# Nanobody variants against a DUF2188 domain-containing protein

The target is a DUF2188 domain-containing protein.

Target sequence: MKHIVKYTESERGWGGEIWYRGFDSEEEARAAVHDTNKNLPKDHVPDYYIQAKYDGVKDKVPEGYKF

Starting nanobody sequence: EVQLVESGGGLVQPGGSLRLSCAASGRPLSYFLMAWYRQAPGKGRELVAGIDIDGDTDYADSVKGRFTISRDNAKNTLYLQMNSLRPEDTAVYYCVADEAGNYFLGLRNADDFDYWGQGTLVTVSS

The predicted pose of the binder on its target:
Amino acid sequence: MKHIVKYTESERGWGGEIWYRGFDSEEEARAAVHDTNKNLPKDHVPDYYIQAKYDGVKDKVPEGYKF
Amino acid sequence: EVQLVESGGGLVQPGGSLRLSCAASGRPLSYFLMAWYRQAPGKGRELVAGIDIDGDTDYADSVKGRFTISRDNAKNTLYLQMNSLRPEDTAVYYCVADEAGNYFLGLRNADDFDYWGQGTLVTVSS
């Protein structure tokens, strides 16, 4: 069982990519989310960004994809 | 998962004050970007105020200077202090949370929030 973090990479006009990381504890997963998101602008959507979101507990780390 | 329960709504005269509370359970609210939304009768949902996991706040223009969002992590509770209330503040107020832990305030919409409370009604009327 892994605590999953979903990462979204996006570039304006070019689509994006999803990937996942697994962590042994919720605290570690939540820290990873914060570490990724703390540098995001708080008043606009930048042209390029990576953001993270806690995605629950799963037996294995999901495969990423482009979109 | 986090459960959110709002309280503190009621009837208040114009110019009055009211403090809303949102009790969170199941997870620490410090994990989330937290916000208050409101929905007046016949209107869409409107972002009122937000506070991120770093404690940075922002407000809708219509409430700046009158409303204050805050949280008490030890009590796992989010607050909205509403001063100088006006009839146009009449709405159901919702406590909301997002797993992302940050936000593009002013650019987010209601669909971005993962968890919603049941709402508490605030009526500002003579």

Nothing here is measured: all structures and outcomes come from a structure prediction model.

## Contacts of the three CDRs

Step 1 makes Asp52→Glu + Leu107→Asn in the nanobody (numbered sequentially), and for this binder the pair is predicted to hinder binding severely. In the starting design, Asp52 of CDR2 forms a salt bridge with target Lys42, and Leu107 of CDR3 rests against target His44 and Val45. The variant cannot be placed reliably, so either the longer acid or the loss of a hydrophobic side chain could be responsible. The starting design remains the incumbent, the best design so far and the base for the next step.

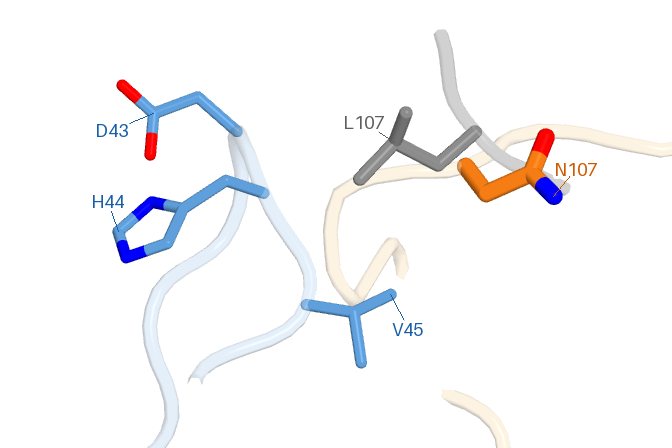
Leu107→Asn near target Asp43, His44 and Val45, with the old side chain in gray, the new one in orange and target residues in blue. Each close-up shows one of several predicted models, with close polar atoms joined by dashes; a bond that most other predictions lack is treated as absent in the text.

In step 2, our model suggests that Arg27→Tyr in CDR1 hinders recognition of the target. Arg27 lies against target Glu26 and forms a salt bridge with it, although it is also near the like charge of target Arg30. Tyrosine yields no dependable pose, which suggests that the attraction is worth more than relief from the repulsion.

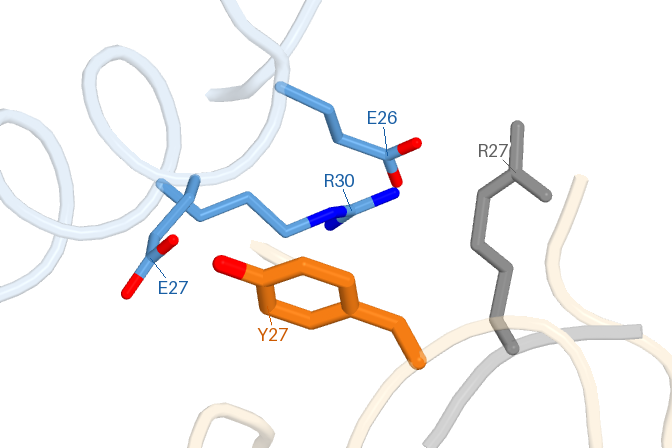
Arg27→Tyr beside target Glu26, Glu27 and Arg30.

With Asp54→Tyr in place in step 3, the target is predicted to be engaged worse than by the incumbent. Asp54 of CDR2 hydrogen-bonds to target His34 and pairs with target Lys42. The variant's position is uncertain, but a bulky neutral ring cannot supply that salt bridge.

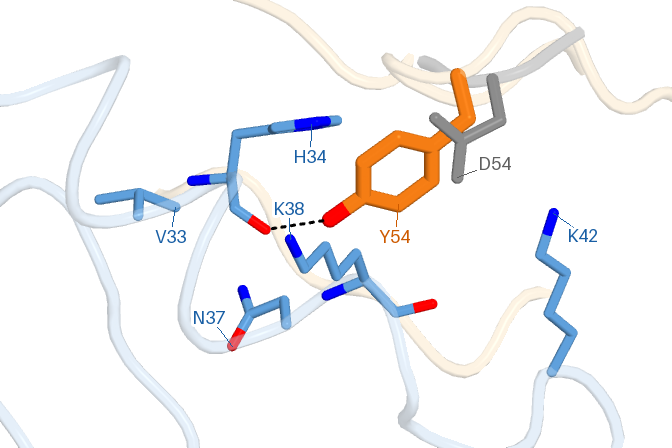
Asp54→Tyr among target His34, Asn37, Lys38 and Lys42.

Step 4, Tyr31→Gln in CDR1, is expected to hinder binding greatly. Tyr31 lies across Glu26 and Arg30 of the target helix, whereas the glutamine variant finds no reliable placement. The ring probably offers these long side chains a broad surface that a flexible amide cannot.

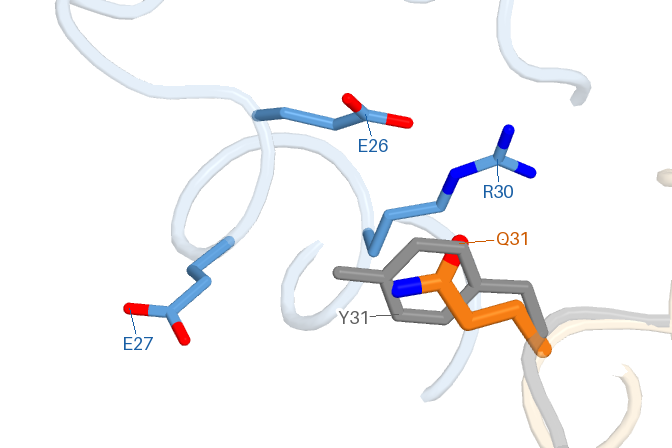
Tyr31→Gln near target Glu26, Glu27 and Arg30, with the variant laid onto the earlier design's pose.

## Around target Arg30

In step 5, our model suggests that Glu99→Asn + Asn102→His, both in CDR3, greatly enhances recognition of the target. Asn99 replaces a salt bridge to target Arg30 with a hydrogen bond and stays against target Lys53 and Tyr54. His102 keeps the contact with target Asn37 and extends it to Lys38, while binder Phe32 settles against target Arg30. A shorter side chain at 99 and a broader one at 102 may seat the loop better on the helix, though their shares of the gain cannot be separated. This variant becomes the incumbent.

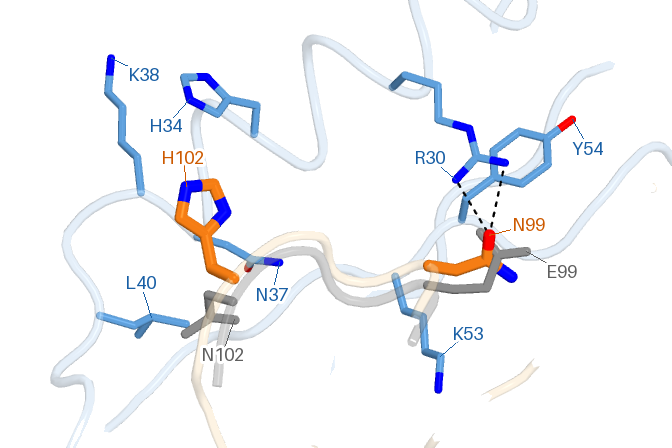
Glu99→Asn + Asn102→His with target Arg30, Asn37, Lys38, Lys53 and Tyr54.

With Asn99→Asp + Asn109→Pro in step 6, modelled engagement is worse than the incumbent's. Asp99 restores the salt bridge to target Arg30 and retains the packing against target Lys53 and Tyr54, and binder Leu107 gains contact with target His44. CDR3 position 109 has no lasting contact before or after. The contacts do not explain the loss, which could reflect the cost of partly burying a charge or a backbone constrained by proline.

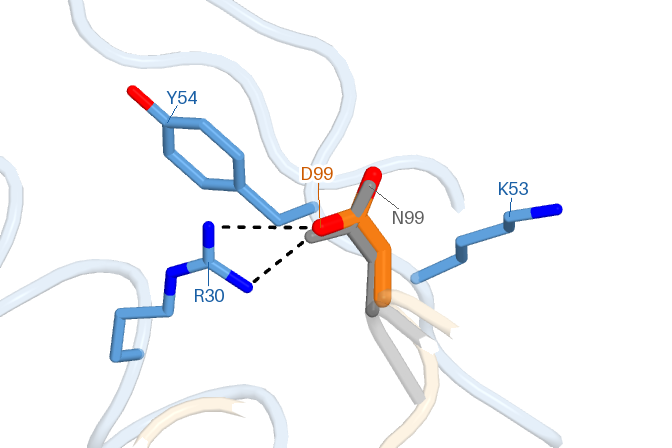
Asn99→Asp beside target Arg30, Lys53 and Tyr54.

For this binder, Asn99→Thr + Tyr103→Gly in step 7 is predicted to hinder binding severely. Asn99 hydrogen-bonds to target Arg30, while Tyr103 of CDR3 only grazes target Pro41 and Lys42. No trustworthy pose emerges for the variant. Branched threonine may fail to reproduce the amide's geometry, or glycine may leave the loop too flexible.

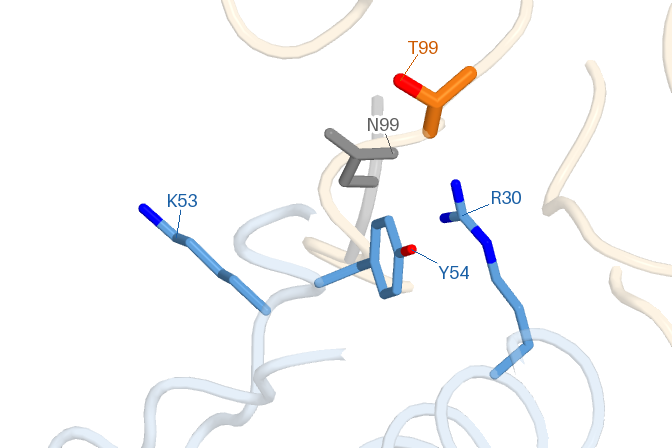
Asn99→Thr beside target Arg30, Lys53 and Tyr54.

In step 8, the model suggests that Asn99→Arg strongly hinders recognition. The complex becomes uncertain, plausibly because a long cation replaces a small amide between target Arg30 and Lys53, both positive. Charge alone does not account for this position, however, since the variants with glutamate, aspartate or threonine, each with a second difference, also trail the incumbent.

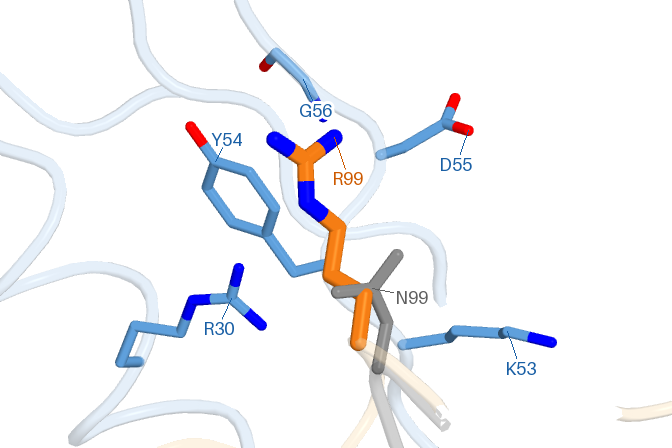
Asn99→Arg near target Arg30, Lys53, Tyr54 and Asp55, with the variant laid onto the earlier design's pose.

With Tyr31→Gly in step 9, the target is predicted to be engaged far worse than by the incumbent. Glycine removes the whole side chain that covers target Glu26 and Arg30, and the binder has no well-defined placement. Together with the glutamine result, this points to a need for the ring's packing surface.

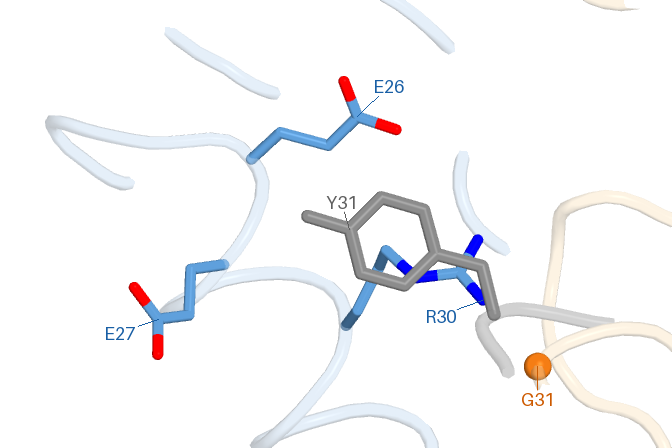
Tyr31→Gly beside target Glu26, Glu27 and Arg30.

## CDR3 at the target's helix end and adjoining loop

Step 10, Tyr103→Trp + Leu107→Arg, is predicted to help binding. Trp103 leans on target Lys42, which tyrosine only brushes. Arg107 lightly reaches target Gln51, whereas Leu107 by now has no persistent partner. Binder Leu105 gains a main-chain hydrogen bond with target Pro41, Phe104 trades target Val45 for Asn37, and Arg27 is no longer close to target Arg30. The larger indole may help settle CDR3 along the target loop, but neither substitution is tested alone. Both pass into the new incumbent.

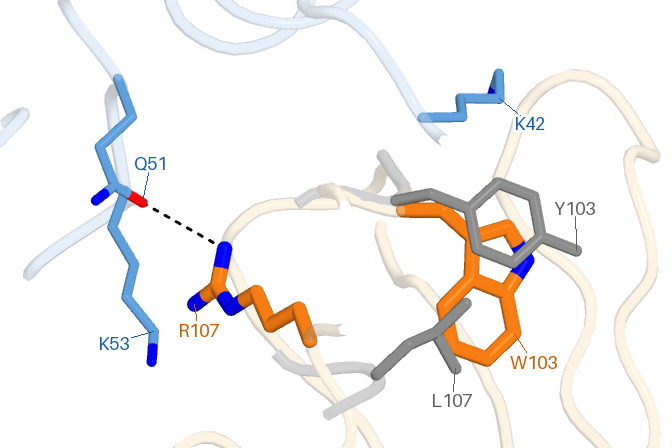
Tyr103→Trp + Leu107→Arg with target Lys42, Gln51 and Lys53.

In step 11, our model suggests that His102→Pro + Trp103→Tyr greatly hinders recognition. His102 lies against target His34, Asn37 and Lys38, whereas proline contacts target Gln51 instead, and Tyr103 only skims target Lys42. Binder Leu105 loses its backbone bond to target Pro41, and Phe104 exchanges target Asn37 and Gln51 for Val45. CDR3 appears to shift off the helix, a cost that added CDR2 contacts with target Lys42 do not offset.

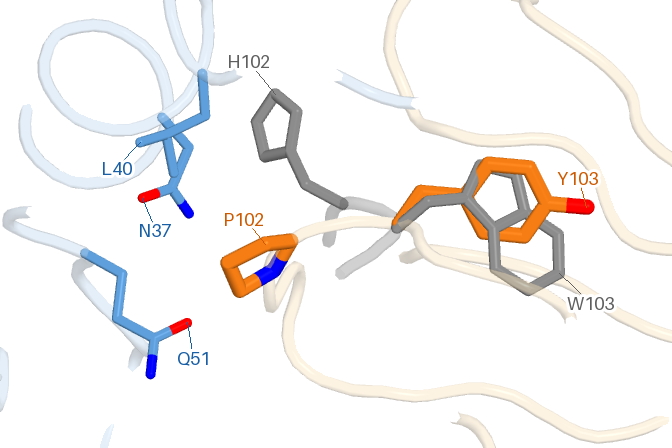
His102→Pro + Trp103→Tyr near target Asn37, Leu40 and Gln51, with the old binder laid onto the new pose.

With Phe104→Leu in step 12, the target is predicted to be engaged better than by the incumbent. Leucine keeps the packing against target Asn37 and Leu40 and gives up that against Gln51. In CDR2, Asp54 regains its salt bridge to target Lys42, and Asp56 closes against the same lysine. The smaller hydrophobic side chain may let neighbouring loops fit more closely. This variant becomes the incumbent.

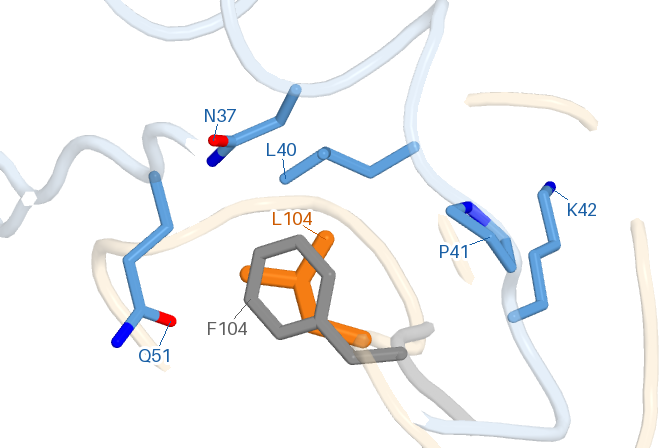
Phe104→Leu among target Asn37, Leu40, Lys42 and Gln51.

For this binder, Leu104→Ile + Arg108→Tyr in step 13 is expected to hinder binding severely. Ile104 keeps target Asn37 and Leu40, and both it and binder Leu105 now touch target Gln51. Tyr108 loses arginine's glancing contact with target Lys42, and binder Asp54 loses its salt bridge to that lysine. Isoleucine's branching near the backbone may alter the fit, although the change at 108 could also be responsible.

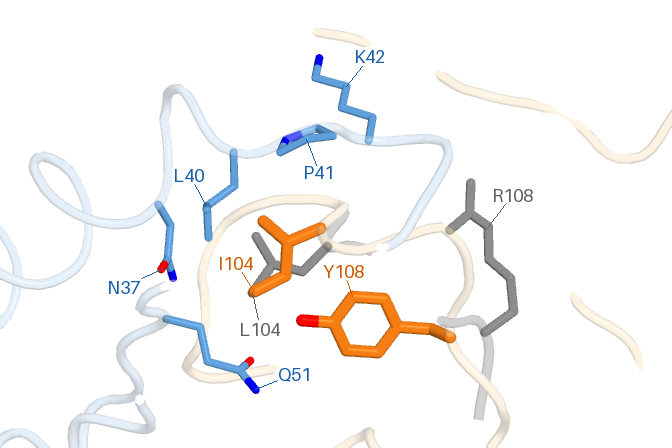
Leu104→Ile + Arg108→Tyr with target Asn37, Leu40, Lys42 and Gln51.

In step 14, the model suggests that Tyr31→Leu + Leu104→Phe strongly hinders recognition. Leu31 touches target Arg30 and adds a backbone hydrogen bond to it, but misses target Glu26. Binder Arg27 and Phe32 also lose their packing on the helix. Phe104 again reaches target Gln51, and the bridge from binder Asp54 to target Lys42 again disappears. Reversing step 12 probably explains part of the loss, and a looser CDR1 may add to it.

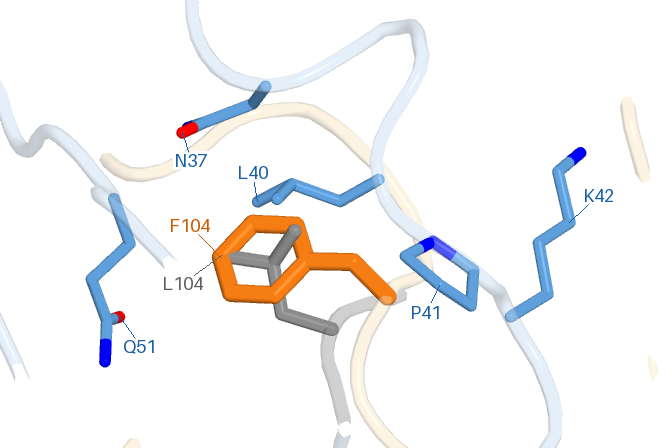
Leu104→Phe among target Asn37, Leu40, Lys42 and Gln51.

With Leu105→Tyr + Asp112→Ala in step 15, computed engagement falls below the incumbent's. Leu105 nestles against target Val45, Pro46 and Tyr49, whereas tyrosine lies along target Asp43, His44 and Val45. The main-chain bonds from binder positions 105 and 106 to target Pro41 and Lys42 are lost. Ala112 preserves the backbone bond to target Lys53, so an oversized ring at 105 is the likelier cause, though it is not isolated.

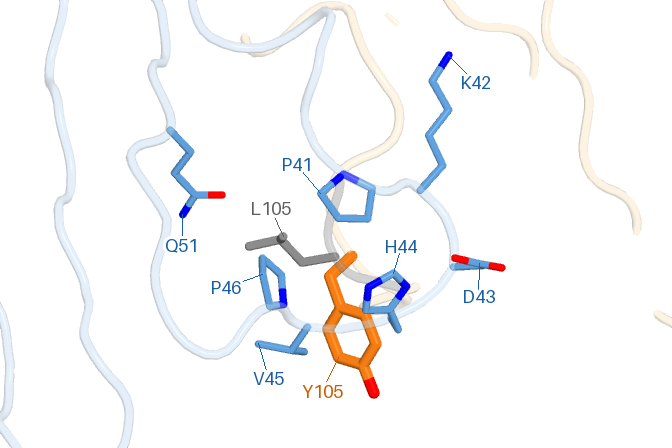
Leu105→Tyr along the target loop from Pro41 to Pro46.

## Partners of target Arg30, Lys42 and Asn37

Step 16, Phe32→Asp in CDR1, is predicted to hinder binding greatly. Aspartate forms a salt bridge with target Arg30 in place of the ring's packing. Meanwhile binder Tyr31 loses contact with target Glu26, and Asp112 loses its backbone bond to target Lys53. An aromatic surface appears to support this region better than a complementary charge.

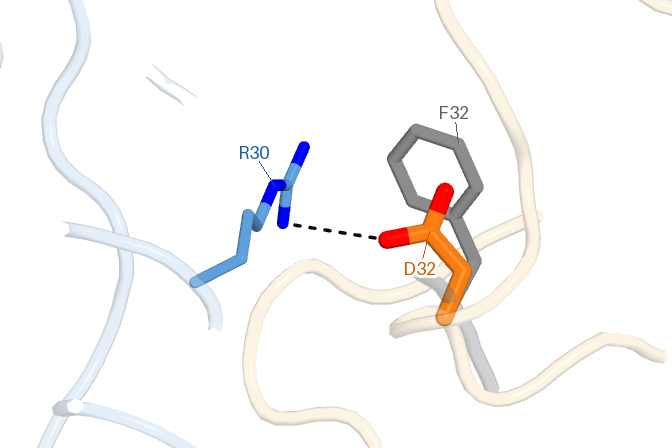
Phe32→Asp beside target Arg30.

In step 17, our model suggests that Asp56→Trp + Asp112→Gln leaves recognition essentially unchanged. Trp56 of CDR2 still lies against target Lys42 but gives up the salt bridge, while binder Arg108 gains a hydrogen bond to that lysine's backbone. Gln112 keeps the backbone bond to target Lys53. Both positions seem tolerant, although opposing effects could cancel. The incumbent is retained.

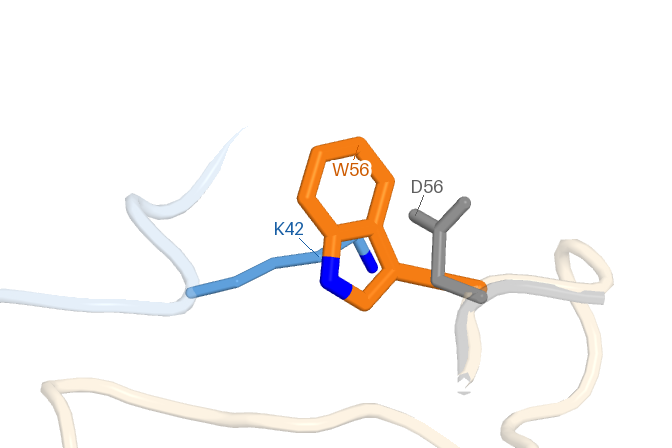
Asp56→Trp beside target Lys42.

With His102→Pro alone in step 18, the target is predicted to be engaged far worse than by the incumbent. Histidine hydrogen-bonds to target His34 and lies along His34, Asn37 and Lys38. Proline, whose side chain cannot form that bond, sits against target Asn37, Leu40 and Gln51. It causes a large loss even with binder Trp103 retained, probably by weakening the hold on the helix and restricting the loop's shape.

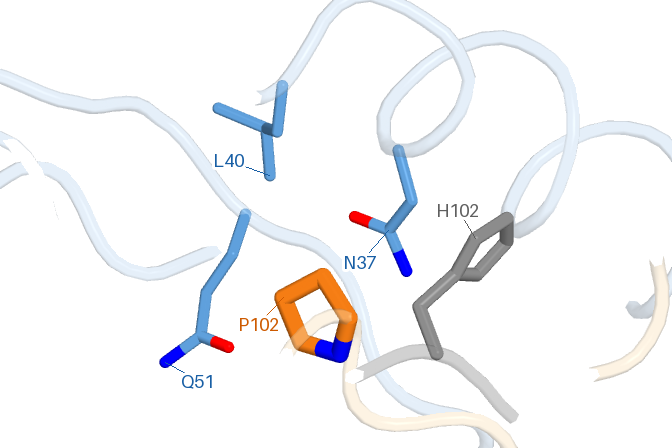
His102→Pro near target Asn37, Leu40 and Gln51, with the old binder laid onto the new pose.

## The whole interface

The best design overall is the incumbent from step 12, which carries Glu99→Asn + Asn102→His + Tyr103→Trp + Phe104→Leu + Leu107→Arg, all in CDR3. It is predicted to bind far better than the starting design, and its interface is modelled with confidence.

Final sequence: EVQLVESGGGLVQPGGSLRLSCAASGRPLSYFLMAWYRQAPGKGRELVAGIDIDGDTDYADSVKGRFTISRDNAKNTLYLQMNSLRPEDTAVYYCVADNAGHWLLGRRNADDFDYWGQGTLVTVSS

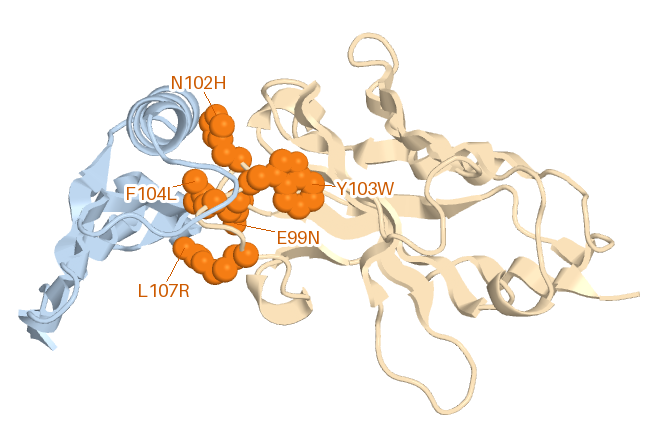
The final complex, with the target in pale blue, the binder in pale orange and the side chains that differ from the start as orange spheres.

At target Glu26 and Arg30, the predictions favor arginine at binder position 27 and aromatic rings at 31 and 32. Between target Arg30 and Lys53, they favor a small neutral amide at binder position 99. Further along the helix, they favor histidine at 102, which can both pack and hydrogen-bond.

Along the target loop, the preferred design has leucines at binder positions 104 and 105, with main-chain bonds to target Pro41 and Lys42. Binder Asp52, Asp54 and Trp103 surround that lysine, and Arg107 hydrogen-bonds to target Gln51. Of these residues around Lys42 and Gln51, Asp54 is supported by a single substitution, while Asp52, Trp103 and Arg107 rest on paired changes. Binder positions 56 and 112 appear more permissive.

The predictions disfavor removing the CDR1 rings, placing arginine at 99 or proline at 102 and, less certainly, enlarging the side chain at 105. They also give no reason to pursue every available contact: variants with acids at 32 or 99 bridging to target Arg30, or with position 104 pressed against target Gln51, trail their counterparts without those contacts.